The target was a bacterial DUF6883 domain-containing protein.

Target sequence: MRLPNAERALVDLDKLRDYCLNPAHPRGRHKAQVFASALGITAREAAWLRTAFLHAARAGDATPGAADAHGRRYHLDTSIIRPKGSALVRTTWIVRTGEDFPRLSSCYVL

Starting minibinder: SQERRAELARLDRKYRAILTVLLEEKEQLLDEMANGGSPLSKAQQAEKERILDAMFDETVPKLFAVIDQ

Predicted complex (target, then binder):
């Protein structure tokens, strides 16, 4: 299915740079290590990766996940191709209760 | 040699499969810690996070070693 209101998807650059791509982050460091080793993507590529995820959100197939008091969740896998290598990357999204657009909640290399 | 390349490819697939399972388990754990719905106590959740991190710390360098060959 399409991600709801994908044209208004939000990807927080600071979350990418400071969490998902940050090898010093206590909870995100392992995601960051795999991004760097598999794809050569580090915090320096955060803006590029944000643009790739916004494009994937608009064009890709989303899979609905759990819904609860916080909102409705989705995941969407996109192929990322880099000189170092290529891999599927899972993006996870939430449409928060009271909002009508998806926010990137996490991402990691599959 | 072809045998070495085949072994490195097999190890790459193995370690990536392990890391995928670990990432999915940790993502679910972190979501439950933030949003509730876990049958685990806070102490049990912290212990599970510690165990997952230890398995990551064991596995990620093995993948690095394979990729850097």
């Amino acid at each position: 299915m399409r991600l709801p209101n994908a044209e208004r998807a939000l990807v927080d650059l600071d979350k990418l740079r400071d969490y998902c791509l940050n090898p010093a982050h206590p909870r995100g460091r392992h995601k960051a290590q795999v991004f760097a080793s598999a794809l050569g993507i580090t915090a320096r590529e955060a803006a590029w990766l944000r643009t790739a995820f916004l494009h994937a959100a608009r064009a890709g197939d989303a899979t609905p996940g759990a819904a609860d008091a916080h909102g409705r969740r989705y995941h969407l896998d996109t192929s990322i191709i880099r000189p170092k290598g290529s891999a599927l990357v899972r993006t996870t999204w939430i449409v928060r209760t009271g909002e009508d657009f998806p926010r990137l909640s996490s991402c990691y290399v599959l | 040699s072809q045998e070495r390349r085949a072994e490195l490819a097999r190890l790459d697939r193995k370690y990536r499969a392990i890391l995928t399972v670990l990432l999915e388990e940790k993502e679910q754990l972190l979501d439950e810690m933030a949003n509730g719905g876990s049958p685990l106590s806070k102490a049990q959740q912290a212990e599970k996070e510690r165990i997952l991190d230890a398995m990551f710390d064991e596995t990620v360098p093995k993948l690095f070693a394979v990729i850097d060959q």

Every structure and binding outcome here was computed, and none was measured.

## Variant 1

We begin with two binder changes: glutamine in place of Glu24 and methionine in place of Phe56. Glu24, on the first helix, had formed a salt bridge with target Arg90 and touched target Tyr108. Phe56, on the second, had rested against target His30.

The resulting complex was predicted to be far tighter than the starting one. Gln24 kept the tyrosine contact but lost the bridge, and Met56 still met the histidine. Flexible methionine may have fitted better, though neither change was tried alone. Both were carried into the template, our name for the best design so far.

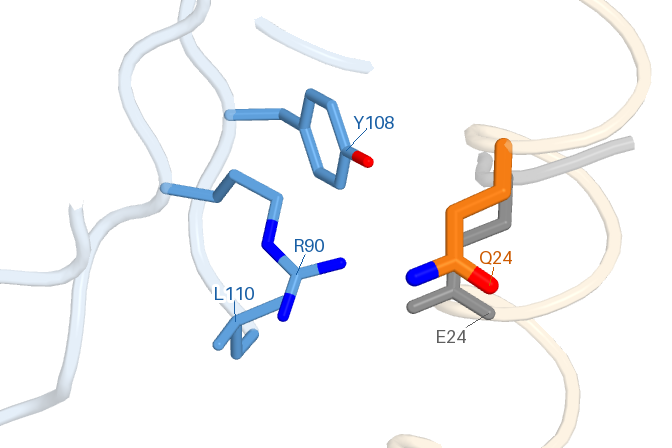
Glutamine in place of Glu24, with the old side chain gray, the new one orange, and target Arg90, Tyr108 and Leu110 blue. Each close-up shows one of several predicted models, with close polar atoms joined by dashes; the description keeps to bonds found in a majority of the models.

## Variant 2

Next came tyrosine in place of both Leu30 and Leu63. The first leucine had leaned on target Arg27, while the second only grazed target Val34.

The computed verdict was essentially unchanged binding, so the template stayed. Tyr30 kept the arginine contact, Tyr63 reached target Ser37, and binder Lys26 gained a hydrogen bond to target His30, all apparently to little net benefit.

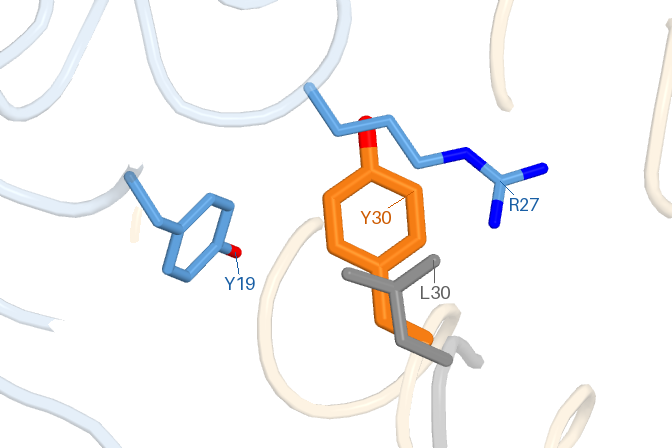
Tyrosine in place of Leu30, beside target Tyr19 and Arg27.

## Variant 3

This variant had serine in place of Asp57 and alanine in place of Val60. Asp57 had made a salt bridge to target Arg29 and a hydrogen bond to target His30, and Val60 had touched target Gln33.

The modelled grip loosened sharply, and both changes were dropped. The binder could not be placed reliably, so we can only suspect that the smaller side chains left the second helix poorly supported.

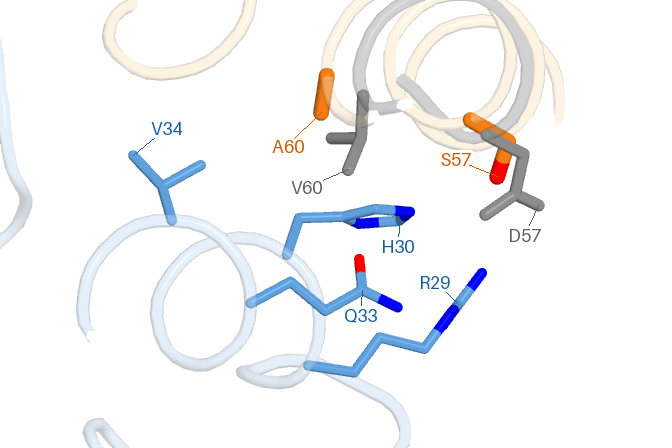
Serine in place of Asp57 and alanine in place of Val60, overlaid on the template's pose near target Arg29, His30, Gln33 and Val34.

## Variant 4

Now consider glutamine in place of Lys26 and leucine in place of Asn35. The old residues had touched and hydrogen-bonded to target Arg27 and His70, respectively.

This variant showed no real change in predicted affinity and was set aside. Gln26 kept a bond to the arginine's backbone and added one to target Lys31. Leu35 retained packing and a backbone bond but lost the side-chain bond. Gains and losses may have cancelled.

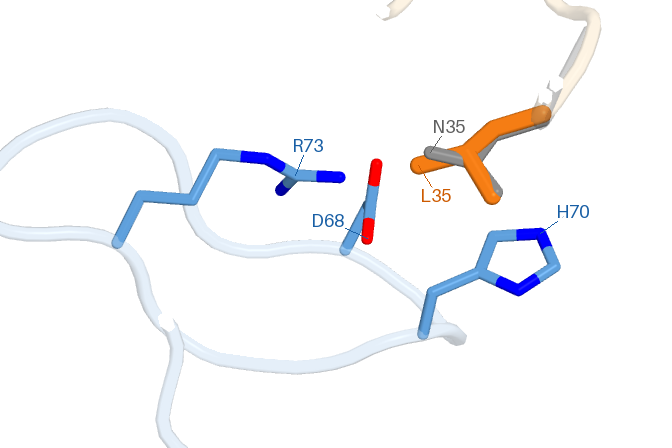
Leucine in place of Asn35, with target Asp68, His70 and Arg73.

## Variant 5

Here there was one change, phenylalanine in place of Leu23, which had lain against target Lys31 and Tyr108.

Relative to the template, this made a far better predicted binder, and it became the new template. Phe23 kept both partners and also reached target His30 and Val34, while binder Arg16 settled against target Leu110. The ring probably filled this patch more fully than leucine had.

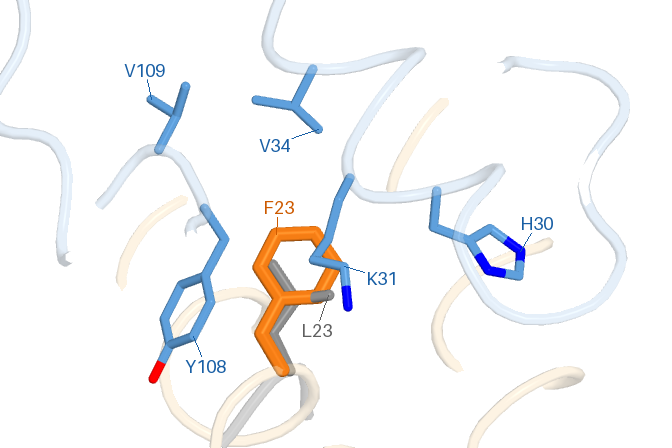
Phenylalanine in place of Leu23, among target His30, Lys31, Val34 and Tyr108.

## Variant 6

Then came glutamate in place of Asp31 and leucine in place of Met56. Asp31 had formed a salt bridge with target Arg73 while sitting near the like charge of target Asp68. Met56 had touched target His30.

The complex was predicted to be about as tight as the template's, and neither change was kept. Glu31 held the bridge, lay along the arginine and avoided the like charge. Leu56 still met the histidine, suggesting that another sizeable aliphatic residue could serve.

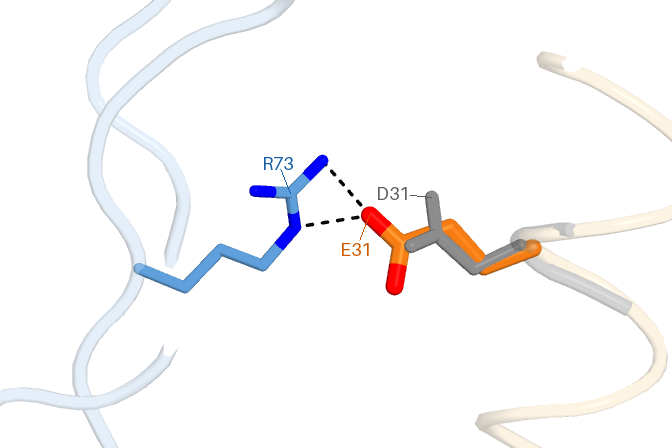
Glutamate in place of Asp31, beside target Arg73.

## Variant 7

Glutamate in place of Asp31 returned, now with phenylalanine in place of Asn35. The old residues had engaged target Arg73 and His70, respectively.

The predicted verdict was much the same binding, and the template stood. Glu31 again paired with the arginine, while Phe35 touched the histidine without the backbone hydrogen bond. Ring packing perhaps made up for that loss.

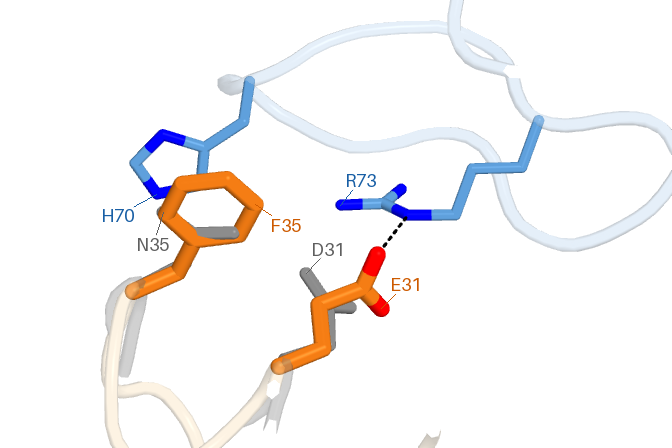
Phenylalanine in place of Asn35 and glutamate in place of Asp31, with target His70 and Arg73.

## Variant 8

The second helix received threonine in place of Met56 and isoleucine in place of Leu63. Met56 had rested on target His30, and Leu63 had just brushed target Val34.

The computed grip weakened greatly, and the pair was discarded. Thr56 still reached the histidine, but Ile63 found no lasting partner, and binder Asp53, Val60 and Ile67 lost contacts. Both new residues branch close to the backbone, which may have unsettled the helix.

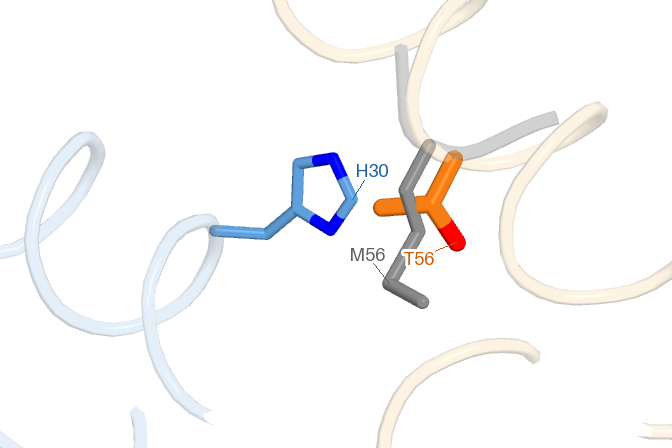
Threonine in place of Met56, beside target His30.

## Variant 9

Take next leucine in place of Asp53, a second-helix residue that had sat against target His30.

This variant showed a large loss in predicted affinity and was not kept. No trustworthy pose emerged to explain it. Possibly aspartate's negative charge suited the neighbourhood of target Arg29 better than a hydrocarbon did.

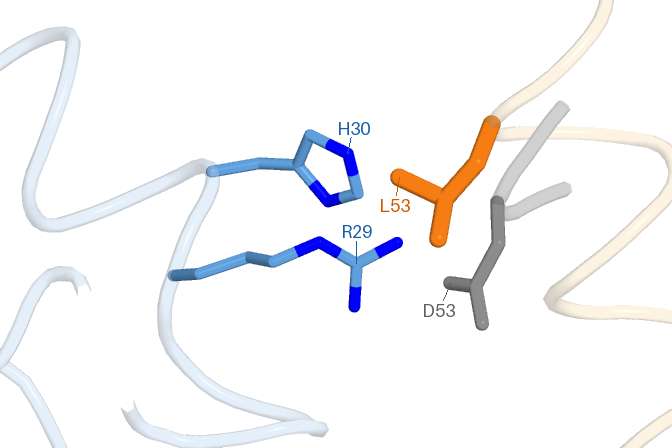
Leucine in place of Asp53, overlaid on the template's pose near target Arg29 and His30.

## Variant 10

On the first helix came leucine in place of Glu27. The glutamate had formed a salt bridge with target Lys31 and hydrogen bonds with target Tyr19 and Ser106.

Compared with the template, this made a far poorer predicted binder, so Glu27 stayed. The binder's placement was uncertain, but leucine's inability to make any of those polar interactions was the likely cause.

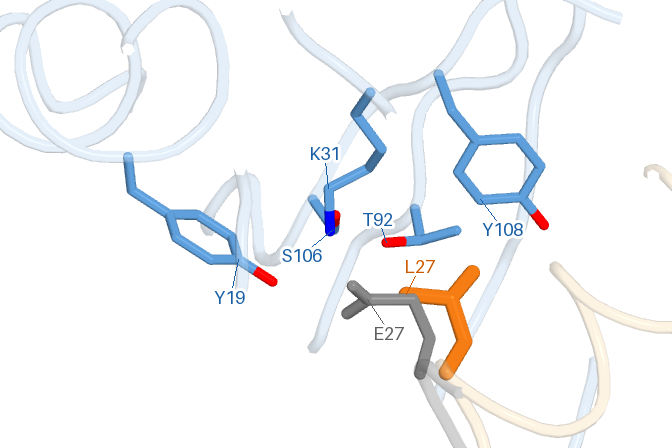
Leucine in place of Glu27, overlaid on the template's pose near target Tyr19, Lys31 and Ser106.

## Variant 11

This one carried serine in place of Asp53 and glutamine in place of Met56. Both old residues had pressed against target His30.

The complex was expected to be much looser, and the template was retained. No dependable arrangement was found. Lost charge or poorer packing around the histidine could have been responsible.

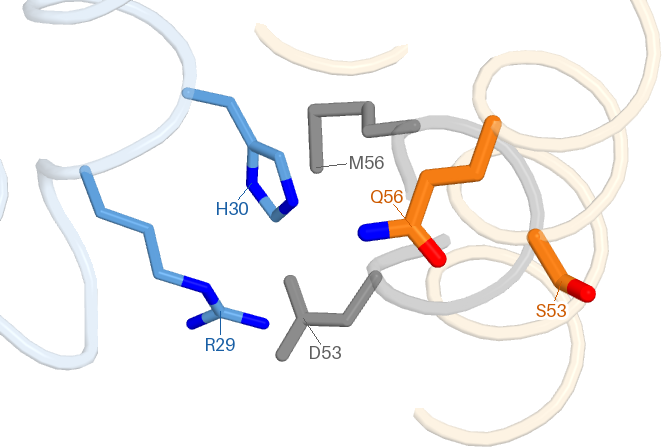
Serine in place of Asp53 and glutamine in place of Met56, overlaid on the template's pose near target Arg29 and His30.

## Variant 12

We turn to glutamine in place of Glu27 and glutamate in place of Leu30. Glu27 had linked target Tyr19, Lys31 and Ser106, and Leu30 had touched target Arg27.

The computed verdict was reduced binding, and neither change survived. Gln27 shifted to target Thr92, while Glu30 touched the arginine and hydrogen-bonded to the tyrosine. As with leucine at position 27, the missing salt bridge was a plausible cause.

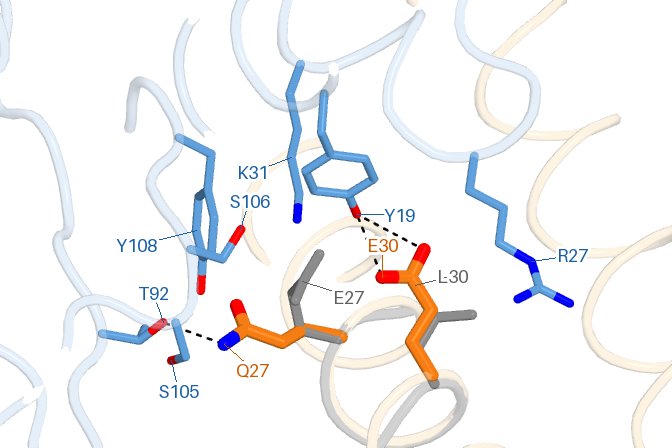
Glutamine in place of Glu27 and glutamate in place of Leu30, with target Tyr19, Arg27, Lys31, Thr92 and Ser106.

## Variant 13

Serine in place of Asp57 reappeared, with histidine in place of Phe64. Asp57 had held target Arg29 and His30, and Phe64 had covered target Gln33 and Ser37.

The modelled grip neither tightened nor loosened appreciably, so the template remained. Ser57 lost the salt bridge but kept the hydrogen bond, and His64 added hydrogen bonds to both its partners. Either these compensated, or the loss of Val60 had been the greater problem in variant 3.

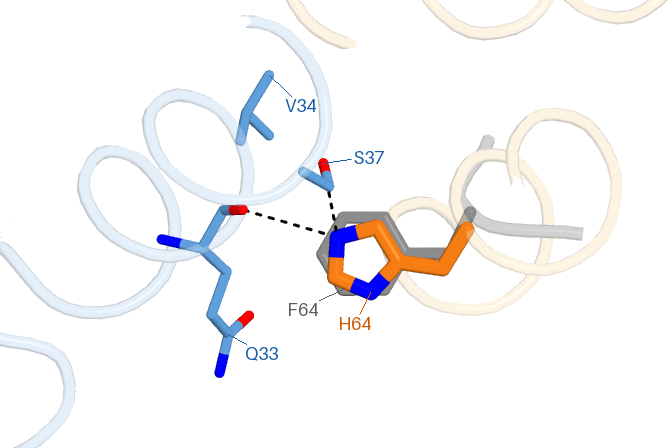
Histidine in place of Phe64, with target Gln33, Val34 and Ser37.

## Variant 14

Glutamate in place of Asp31, the partner of target Arg73, was then tried alone.

Predicted affinity hardly moved, and Asp31 stayed. Glu31 kept the bridge and added packing on the arginine, suggesting that either acid's length was adequate.

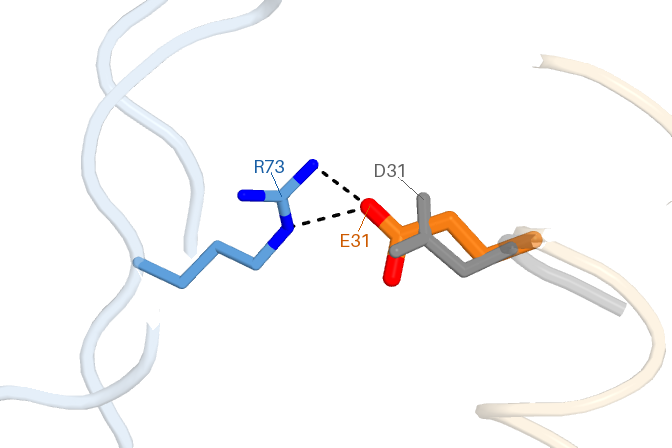
Glutamate in place of Asp31, next to target Arg73.

## Variant 15

Here we had leucine in place of both Asn35 and Asp57. Asn35 had contacted target His70, and Asp57 had bonded to target Arg29 and His30.

Against the template, this made a much poorer predicted binder, and it was dropped. The pose changed, putting Leu35 against target Lys15, Tyr19, Cys20, Ser105 and Ser106 and leaving Leu57 without a consistent partner. Since leucine at 35 had been tolerated in variant 4, position 57 was the likelier culprit.

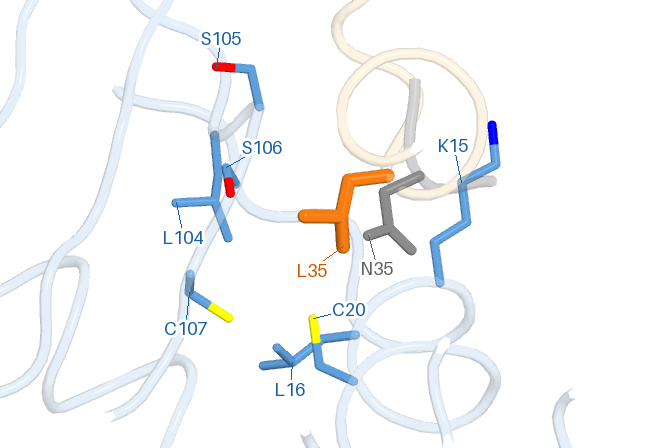
Leucine in place of Asn35, with the template overlaid on the new pose near target Lys15, Cys20, Ser105 and Ser106.

## Variant 16

Now consider glutamate in place of Phe23 and isoleucine in place of Phe64. Phe23 had touched target His30, Lys31, Val34 and Tyr108, and Phe64 had lain on target Gln33 and Ser37.

The complex was predicted to be tighter than the template's, and both changes were kept. Glu23 still packed against the lysine and tyrosine, and added a salt bridge to the lysine. Ile64 preserved the old contacts, and binder Val60 reached target Val34. Charge pairing may have outweighed the ring's broader contact, but the two changes cannot be credited separately.

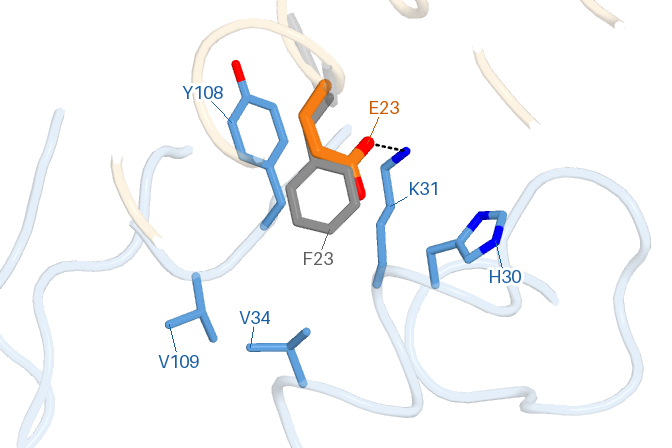
Glutamate in place of Phe23, among target His30, Lys31, Val34 and Tyr108.

## What the predictions favored

Variant 16 was the best overall, with Glu23, Gln24, Met56 and Ile64, and was predicted to bind far better than the start.

Its sequence: SQERRAELARLDRKYRAILTVLEQEKEQLLDEMANGGSPLSKAQQAEKERILDAMMDETVPKLIAVIDQ

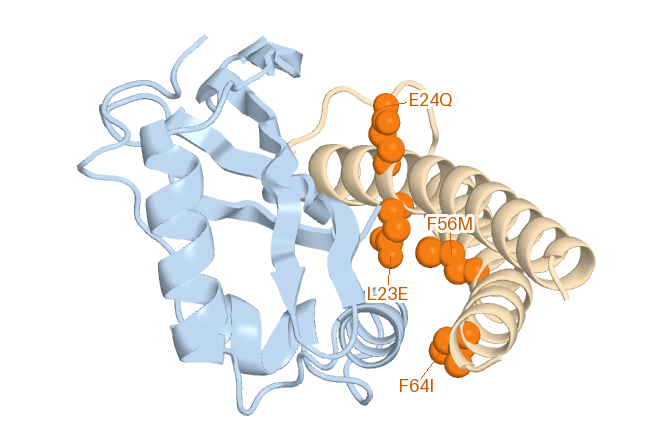
The final complex, with the target pale blue, the binder pale orange and side chains that differ from the start as orange spheres.

The predictions favored acidic binder residues facing the target's positive charges: positions 23 and 27 at target Lys31, 31 at target Arg73, 57 at target Arg29, and the unvaried 49 at target Arg27. Glu27 and Asp53 looked especially worth keeping. Position 23 also did well with an aromatic ring, and 31 accepted either acid.

Along the second helix, they favored hydrophobic packing, with methionine or leucine at 56 against target His30, and Val60, Leu63, Ile64 and Ile67 along the target helix bearing Gln33, Val34, Ser37 and Ala38. They disfavored leucine at 27 or 53 and, on the weaker evidence of paired changes, glutamine at 27, polar residues at 56, leucine at 57 and alanine at 60.